Swapping residues in a nanobody against a bacterial decarboxylase

The target is 4-carboxymuconolactone decarboxylase, a bacterial enzyme, and its sequence here is: MTDKDLYERGMTVRRSVLGDAHVDRSLERATGFDADFQEFITKTAWGQIWTRPGLDIRTRSMLTIAMLAALGKDGELKLHIRATRNTGVTRDEVKEILMQAAVYAGIPAANHAIALARAVYAEMDEEDTKQQSTSRG
The binder is a nanobody, a single antibody domain of 116 residues, and it started out as: EVQLVESGGGQVETGGSLRLSCQASGSTSSIIVMAWFRQRPGKEREFVATILVGNGYKTYGSSVKGRFTISRDNAKSTVYLQMNSLKPEDTAVYYCYAVANGDDSWGQGTQVTVSS

Co-folded model of the target and the binder:
């Protein structure tokens, strides 16, 4: 597999998981300072790890949310909660992931992550309402 | 190994429609994402649409969103690209692409030509 082939694989998976709008914005914002890092993530995370046969995309999505909640990585957590619409992890399942995190990573971290999830879901519901109104009217 | 065969390309007038098909064969149960790419004259190959196997989540390039629709027939391991409101800028070779666990595959491409 060539380096370009690995990048195309990674970008395909990245778009499928995170959505076009996010990926396009990340690519637009990339500068000479961080372009190599964005390429590195695309190849290694999305092209290599997320494509491994041992766990499916849905399971990887759940694990990622659990780790980000435990580490307090708010921006990436919000991104991956939003991605669950794409990966097939339900809102009830996110709730269960964060309940699990309360026991093993701490109640304050889980409470914070629950607040973030509620905010993300509100944004997604608002976006869906606007999109439905635009389509109809 | 996964093998991909595209069909459905051709010539169409501006504003017209075409439907591309891509039949997957071989180890199709290992496919996690199917996609369409295109290469316009003198341009690099670019993303058109993806569909995540399983949940069926779909993504689109900004220039085709609202005009193109990707879909998949799980029983037949076939992915489609419905292209509506075609423009001359959509003239390209369209490639089917599949990401499978540990591998990926490209189709040989099908030409779409949109005349003014």
């Amino acid at each position: 597999m060539t380096d370009k082939d690995l990048y195309e694989r990674g970008m395909t998976v990245r778009r499928s998981v995170l959505g076009d709008a996010h990926v396009d914005r990340s690519l637009e914002r990339a500068t000479g300072f961080d372009a190599d890092f964005q390429e590195f993530i695309t190849k290694t995370a999305w092209g290599q790890i997320w494509t491994r046969p041992g766990l499916d995309i849905r399971t990887r999505s759940m694990l990622t949310i659990a780790m980000l909640a435990a580490l307090g990585k708010d921006g990436e957590l919000k991104l991956h909660i939003r991605a669950t619409r794409n990966t097939g992890v339900t809102r009830d399942e996110v709730k269960e992931i964060l309940m699990q995190a309360a026991v093993y990573a701490g109640i304050p971290a889980a409470n914070h992550a629950i607040a973030l999830a509620r905010a993300v879901y509100a944004e997604m519901d608002e976006e869906d309402t606007k999109q439905q109104s635009t389509s109809r009217g | 190994e996964v093998q991909l065969v595209e069909s459905g390309g051709g010539q169409v007038e501006t504003g017209g429609s075409l439907r591309l098909s891509c039949q997957a064969s071989g180890s199709t149960s290992s496919i996690i994402v199917m996609a369409w790419f295109r290469q316009r004259p003198g341009k690099e190959r670019e993303f058109v649409a993806t569909i995540l196997v399983g949940n069926g989540y779909k993504t689109y390039g900004s220039s085709v969103k609202g005009r193109f629709t990707i879909s998949r027939d799980n029983a037949k391991s076939t992915v489609y690209l419905q292209m509506n409101s075609l423009k001359p800028e959509d003239t390209a070779v369209y490639y089917c692409y599949a990401v499978a666990n540990g591998d990926d595959s490209w189709g040989q491409g099908t030409q779409v030509t949109v005349s003014s």

The nanobody is numbered straight along its chain. All the structures and outcomes I describe were computed, and nobody has yet checked any of them at the bench.

Let me start with the site. On the target, the helical stretch from K4 to S16 met the binder, along with D20 just beyond it, a stretch around T51, P53 and I57, and the backbone near R85 and N86. All three binding loops of the nanobody took part in the starting model. From CDR1, I32 packed on T51 and I57, and V33 on T12 and S16. From CDR2, T50 hydrogen-bonded to S16, and L52, N55, Y57 and T59 also made contacts. From CDR3, Y97 touched T12, V99 sat among R9, T12, V13 and T51, N101 lay against P53, and D104 formed a salt bridge with R9. The framework added salt bridges from E44 to K4 and from R45 to E8.

Each mutant was compared with the best design so far, which I'll call the template. A swap was carried forward only if its mutant ranked better than the template.

The first mutant carried N55D, in CDR2. The predicted effect on binding was negative, so the template stayed as it was. N55 had used its side chain to hydrogen-bond to the backbone of target residues R85 and N86. With D55 the model reached no placement it could trust, so there were no new contacts to read. The two side chains are close in size, so the likely problem is the added negative charge.

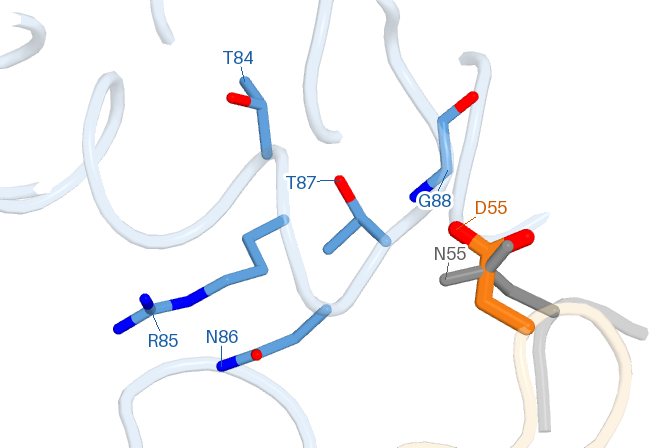
Close-up of N55D, with the old side chain in gray, the new one in orange, and target residues including R85 and N86 in blue. Dashes in these pictures mark polar contacts in a single prediction; the discussion ignores those that don't recur across predictions.

Next came Y97A, in CDR3. In simulations of the complex, this mutant was predicted to bind far less favorably than the template, which was kept. Y97 had packed on the target's T12, and A97 had no reliable placement. Alanine is little more than a stub, so the loss of the large ring probably explains the drop.

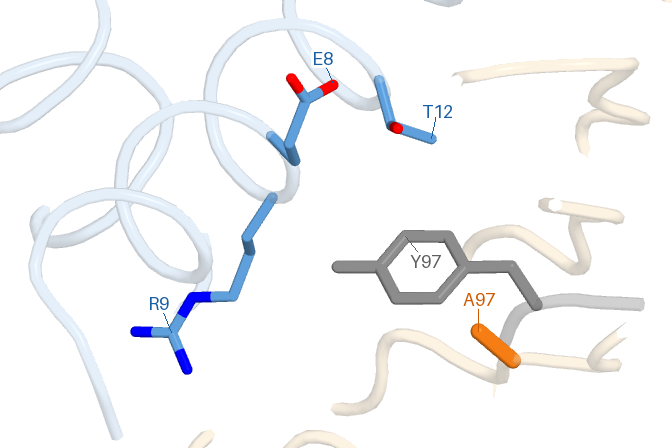
Close-up of Y97A, with target residues E8, R9 and T12.

The same position was then given a long, flexible side chain, Y97M. Mutant against template, the predicted ranking came out far worse, and the template held. Again the contact with T12 had no dependable replacement. Methionine is bulky and greasy, so bulk alone does not seem to be enough here.

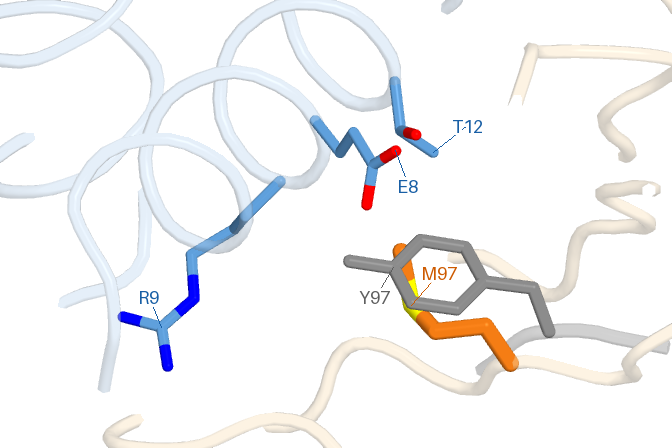
Close-up of Y97M, with target residues E8, R9 and T12.

A third swap at this position, Y97W, kept an aromatic ring. Probably it left the nanobody binding the target less tightly, though the predicted loss was smaller than with alanine or methionine. The template was unchanged. W97 had no confident placement against T12 either. Tryptophan is larger than tyrosine and lacks its hydroxyl, and either difference could matter.

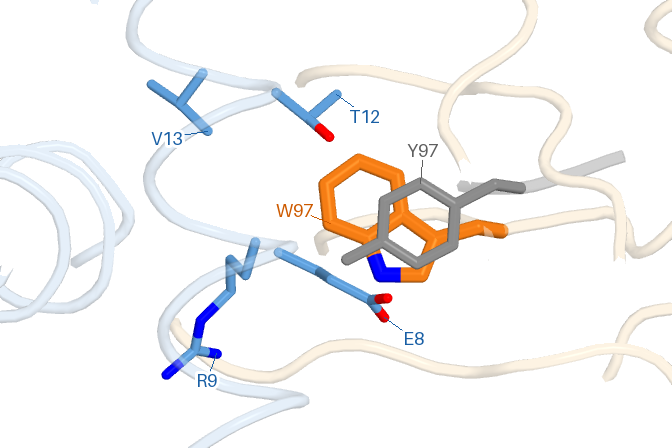
Close-up of Y97W, with target residues E8, R9, T12 and V13.

The next mutant carried D104S, near the end of CDR3. It would seem, from the predictions, that this swap left affinity for the target higher, and S104 became part of the template. D104 had made a salt bridge with the target's R9, and S104 made a hydrogen bond to the same residue. On paper that is a charged contact traded for a milder one, so the contacts do not explain the gain.

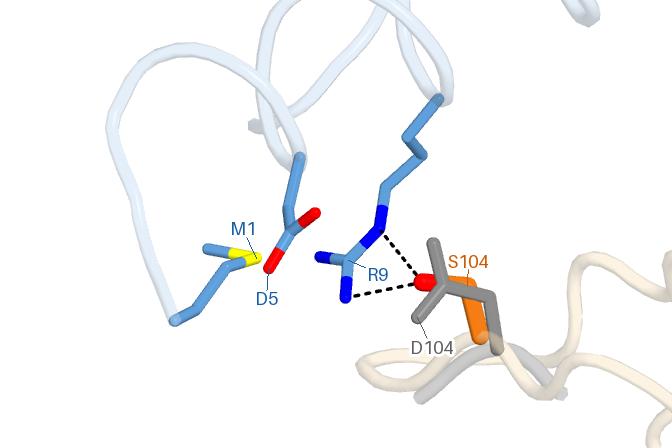
Close-up of D104S, with target residues M1, D5 and R9.

In CDR1, the swap was I32P. Its predicted effect on binding was strongly negative, and the template stayed put. I32 had packed on the target's T51, and P32 gave no pose to rely on. Proline is smaller than isoleucine and stiffens the backbone, so both the contact and the shape of the loop may have suffered.

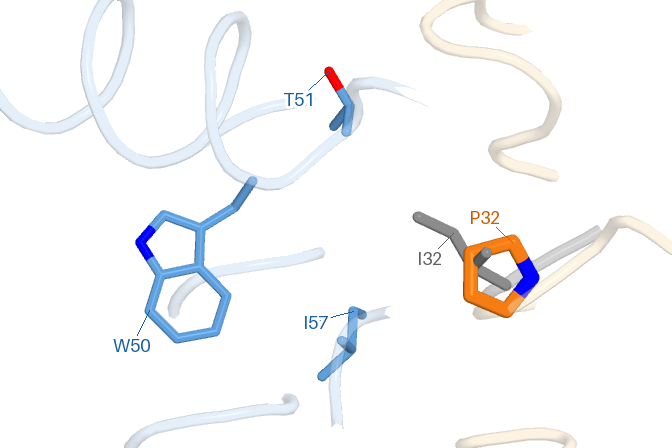
Close-up of I32P, with target residues W50, T51 and I57.

S30R, also in CDR1, put a long positive side chain where a small polar one had been. In simulations of the complex, the mutant was predicted to bind about as favorably as the template, and the swap was not carried forward. Neither S30 nor R30 kept a steady contact with the target, which fits the flat result.

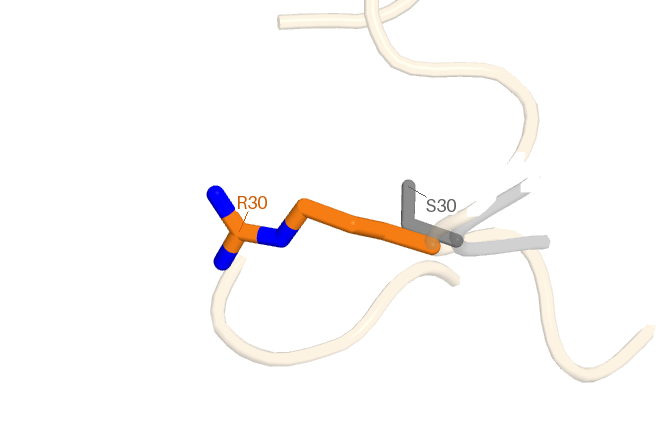
Close-up of S30R, where no target residue is close enough to be drawn.

Back in CDR2, the swap was Y57L. Mutant against template, the prediction was far worse, so Y57 was retained. The tyrosine had packed on the target's S16, G19 and N86, and L57 had no trustworthy placement. Leucine is greasy but has no flat ring, and that ring is probably what this patch was using.

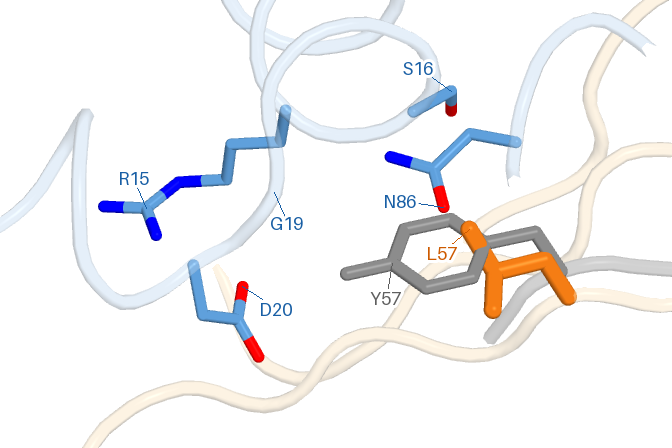
Close-up of Y57L, with target residues R15, S16, G19, D20 and N86.

Position 55 came up again, this time as N55T. Probably this swap left the nanobody binding the target far more tightly, by the model's estimate, and T55 joined S104 in the template. T55 kept a side-chain hydrogen bond to the backbone of N86, though not to that of R85, and it also packed on T87. Nearby, the binder's L52 now reached I57. Threonine has both a hydroxyl and a methyl group, which may let it hydrogen-bond and pack at the same time.

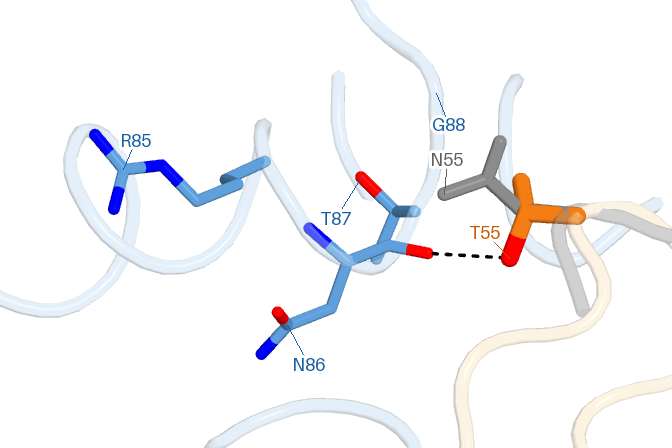
Close-up of N55T, with target residues R85, N86, T87 and G88.

In CDR3, N101Q lengthened a side chain without changing its chemistry. It would seem that predicted affinity stayed where it was, and N101 was kept. N101 had packed on the target's R52 and P53, while Q101 packed on P53 alone. The same amide group sits on both side chains, so a small difference is not surprising.

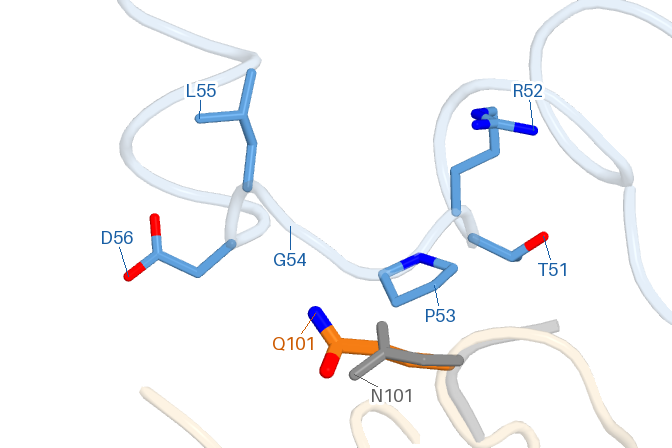
Close-up of N101Q, with target residues including T51, R52 and P53.

V33I, in CDR1, added one carbon to a greasy side chain. The predicted effect on binding was neutral, and the template did not change. I33 held on to T12 and S16 and added V13. Elsewhere L52 lost its contact with S16, and V99 its contact with V13. Those shifts may roughly cancel.

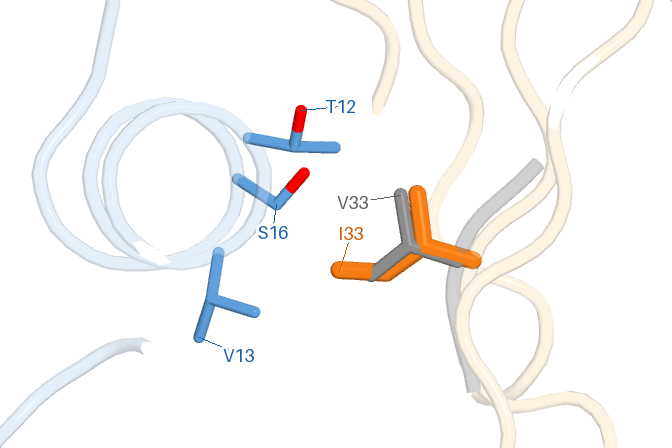
Close-up of V33I, with target residues T12, V13 and S16.

Y57F removed only the hydroxyl from the CDR2 tyrosine. In simulations of the complex, the mutant was expected to bind about as favorably as the template, which kept its tyrosine. F57 packed on S16, G19 and N86 just as Y57 had. The ring seems to do the work here, and the hydroxyl looks dispensable.

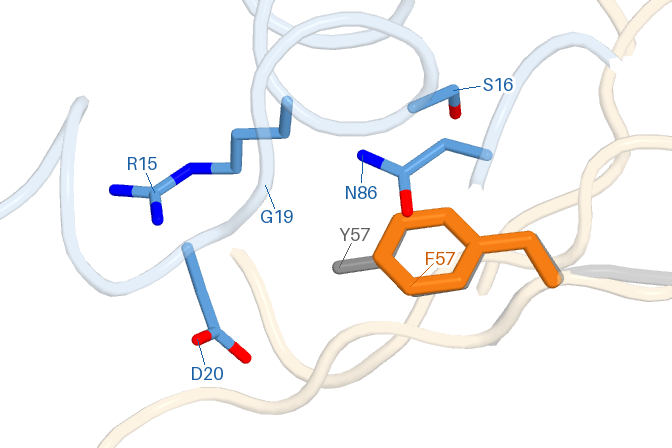
Close-up of Y57F, with target residues R15, S16, G19, D20 and N86.

The same position then received a charge, Y57R. Mutant against template, the predicted ranking was worse, and Y57 stayed. R57 did hydrogen-bond to N86 and pack on R85 and N86, but it gave up S16 and G19, and L52 lost I57. It also brought one positive charge close to another, the target's R85, which probably counted against it.

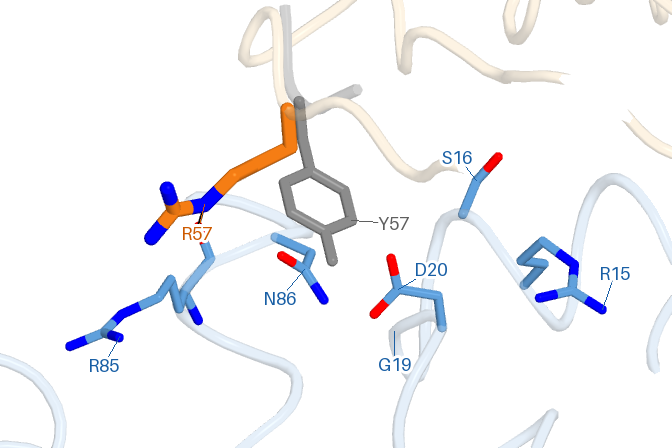
Close-up of Y57R, with target residues including S16, G19, R85 and N86.

G102Q gave a side chain to a CDR3 glycine. Probably the nanobody would bind the target just as tightly, on the model's reckoning, and the glycine was kept. The backbone hydrogen bond between residue 102 and T51 survived. Q102 added contacts with R9, Q48, T51 and R52, but R45 lost its salt bridge with E8, and S104 its hydrogen bond to R9. The gains and losses may have offset each other.

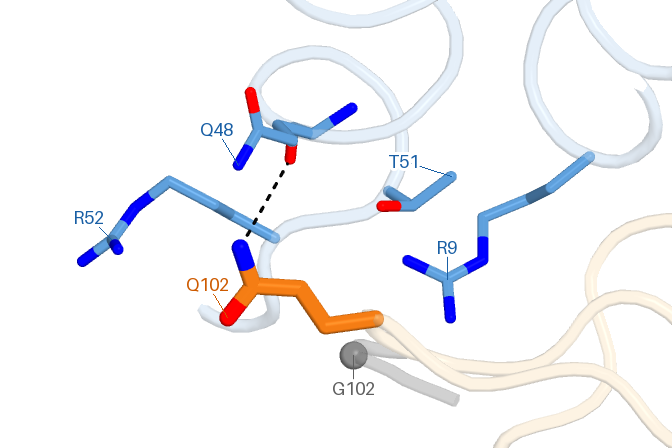
Close-up of G102Q, with target residues R9, Q48, T51 and R52.

K58A, in CDR2, trimmed a long charged side chain to a short one. It would seem that predicted affinity was left where it was, and K58 remained. Neither residue held a steady contact with the target. N101 gained a hydrogen bond to the backbone of T51, with no visible benefit in the ranking.

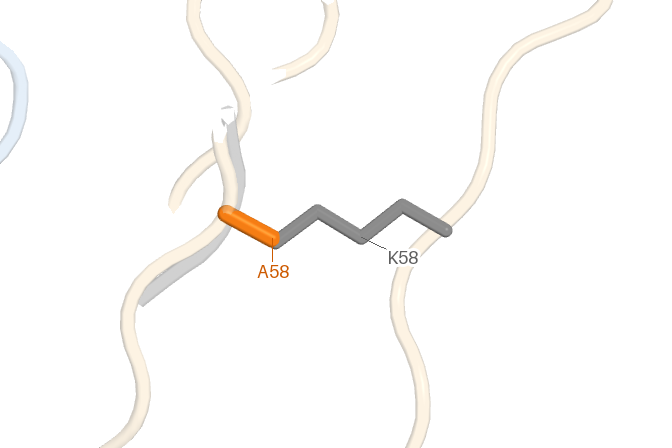
Close-up of K58A, where no target residue is close enough to be drawn.

V99E put a negative charge in the middle of the CDR3 contact. The predicted effect on binding was strongly negative, so V99 was kept. E99 formed a salt bridge with R9 and still packed on R9 and T51, and R45 picked up a salt bridge with D5. But the contacts of residue 99 with T12 and V13 were gone, as were those of I32 with T51 and of V33 with T12 and S16. The new salt bridges probably could not make up for a charge placed among greasy contacts.

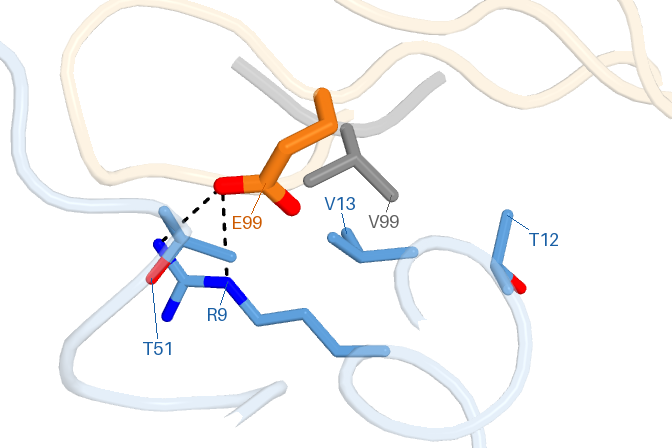
Close-up of V99E, with target residues R9, T12, V13 and T51.

D103V, also in CDR3, replaced a negative side chain with a greasy one. In simulations of the complex, this mutant was predicted to bind less favorably than the template, and D103 was retained. Both D103 and V103 made only glancing contact with R9. The larger changes were nearby: Y97 lost its packing on R9 and its hydrogen bond to that residue's backbone, and V33 lost S16. Removing a negative charge close to the positive R9 may be part of the reason.

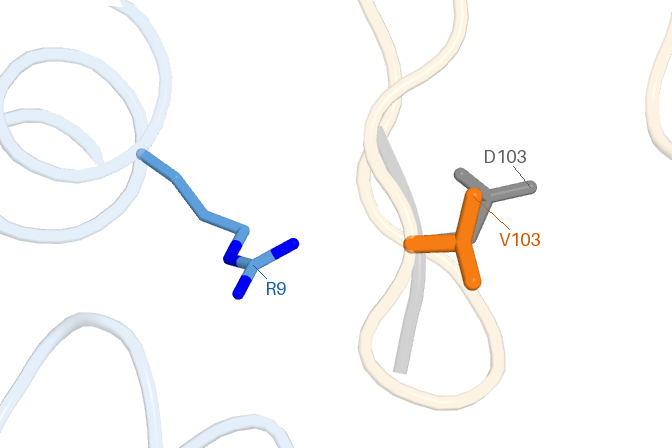
Close-up of D103V, with target residue R9.

So the best design overall was the start plus two swaps, D104S and N55T, and it was predicted to bind far better than the start: EVQLVESGGGQVETGGSLRLSCQASGSTSSIIVMAWFRQRPGKEREFVATILVGTGYKTYGSSVKGRFTISRDNAKSTVYLQMNSLKPEDTAVYYCYAVANGDSSWGQGTQVTVSS

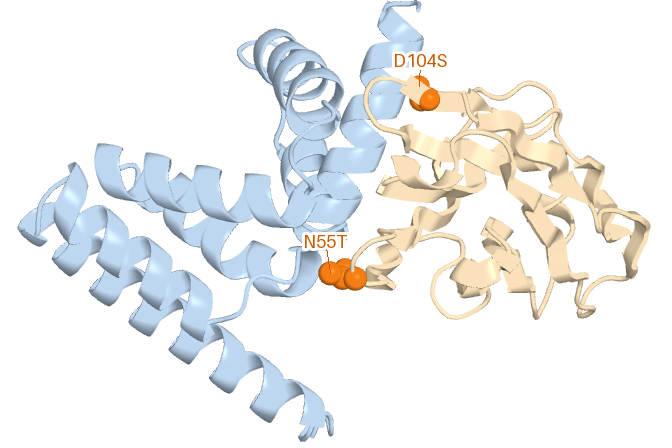
The whole final complex, with the target in pale blue, the binder in pale orange, and the side chains that differ from the start, T55 and S104, as orange spheres.

What does this target want from a binder? The predictions favor a mostly greasy core around T12, V13, S16 and T51. Valine or isoleucine served equally well at 33, valine was far better than glutamate at 99, and proline is best avoided at 32. At 57 they favor a flat aromatic ring, with or without its hydroxyl, over leucine or arginine. At 97 tyrosine outranked alanine, methionine and tryptophan. At 55 they favor a small, uncharged polar side chain that can reach the backbone of N86, with threonine ahead of asparagine and aspartate behind both. Around R9, serine did better than aspartate at 104, yet aspartate did better than valine at 103, so negative charge there has to be judged one position at a time. Positions 30 and 58 look free to vary, and 101 and 102 each tolerated glutamine. The framework salt bridges from E44 to K4 and from R45 to E8 are in the final model, but neither residue was ever swapped, so how much they matter remains open.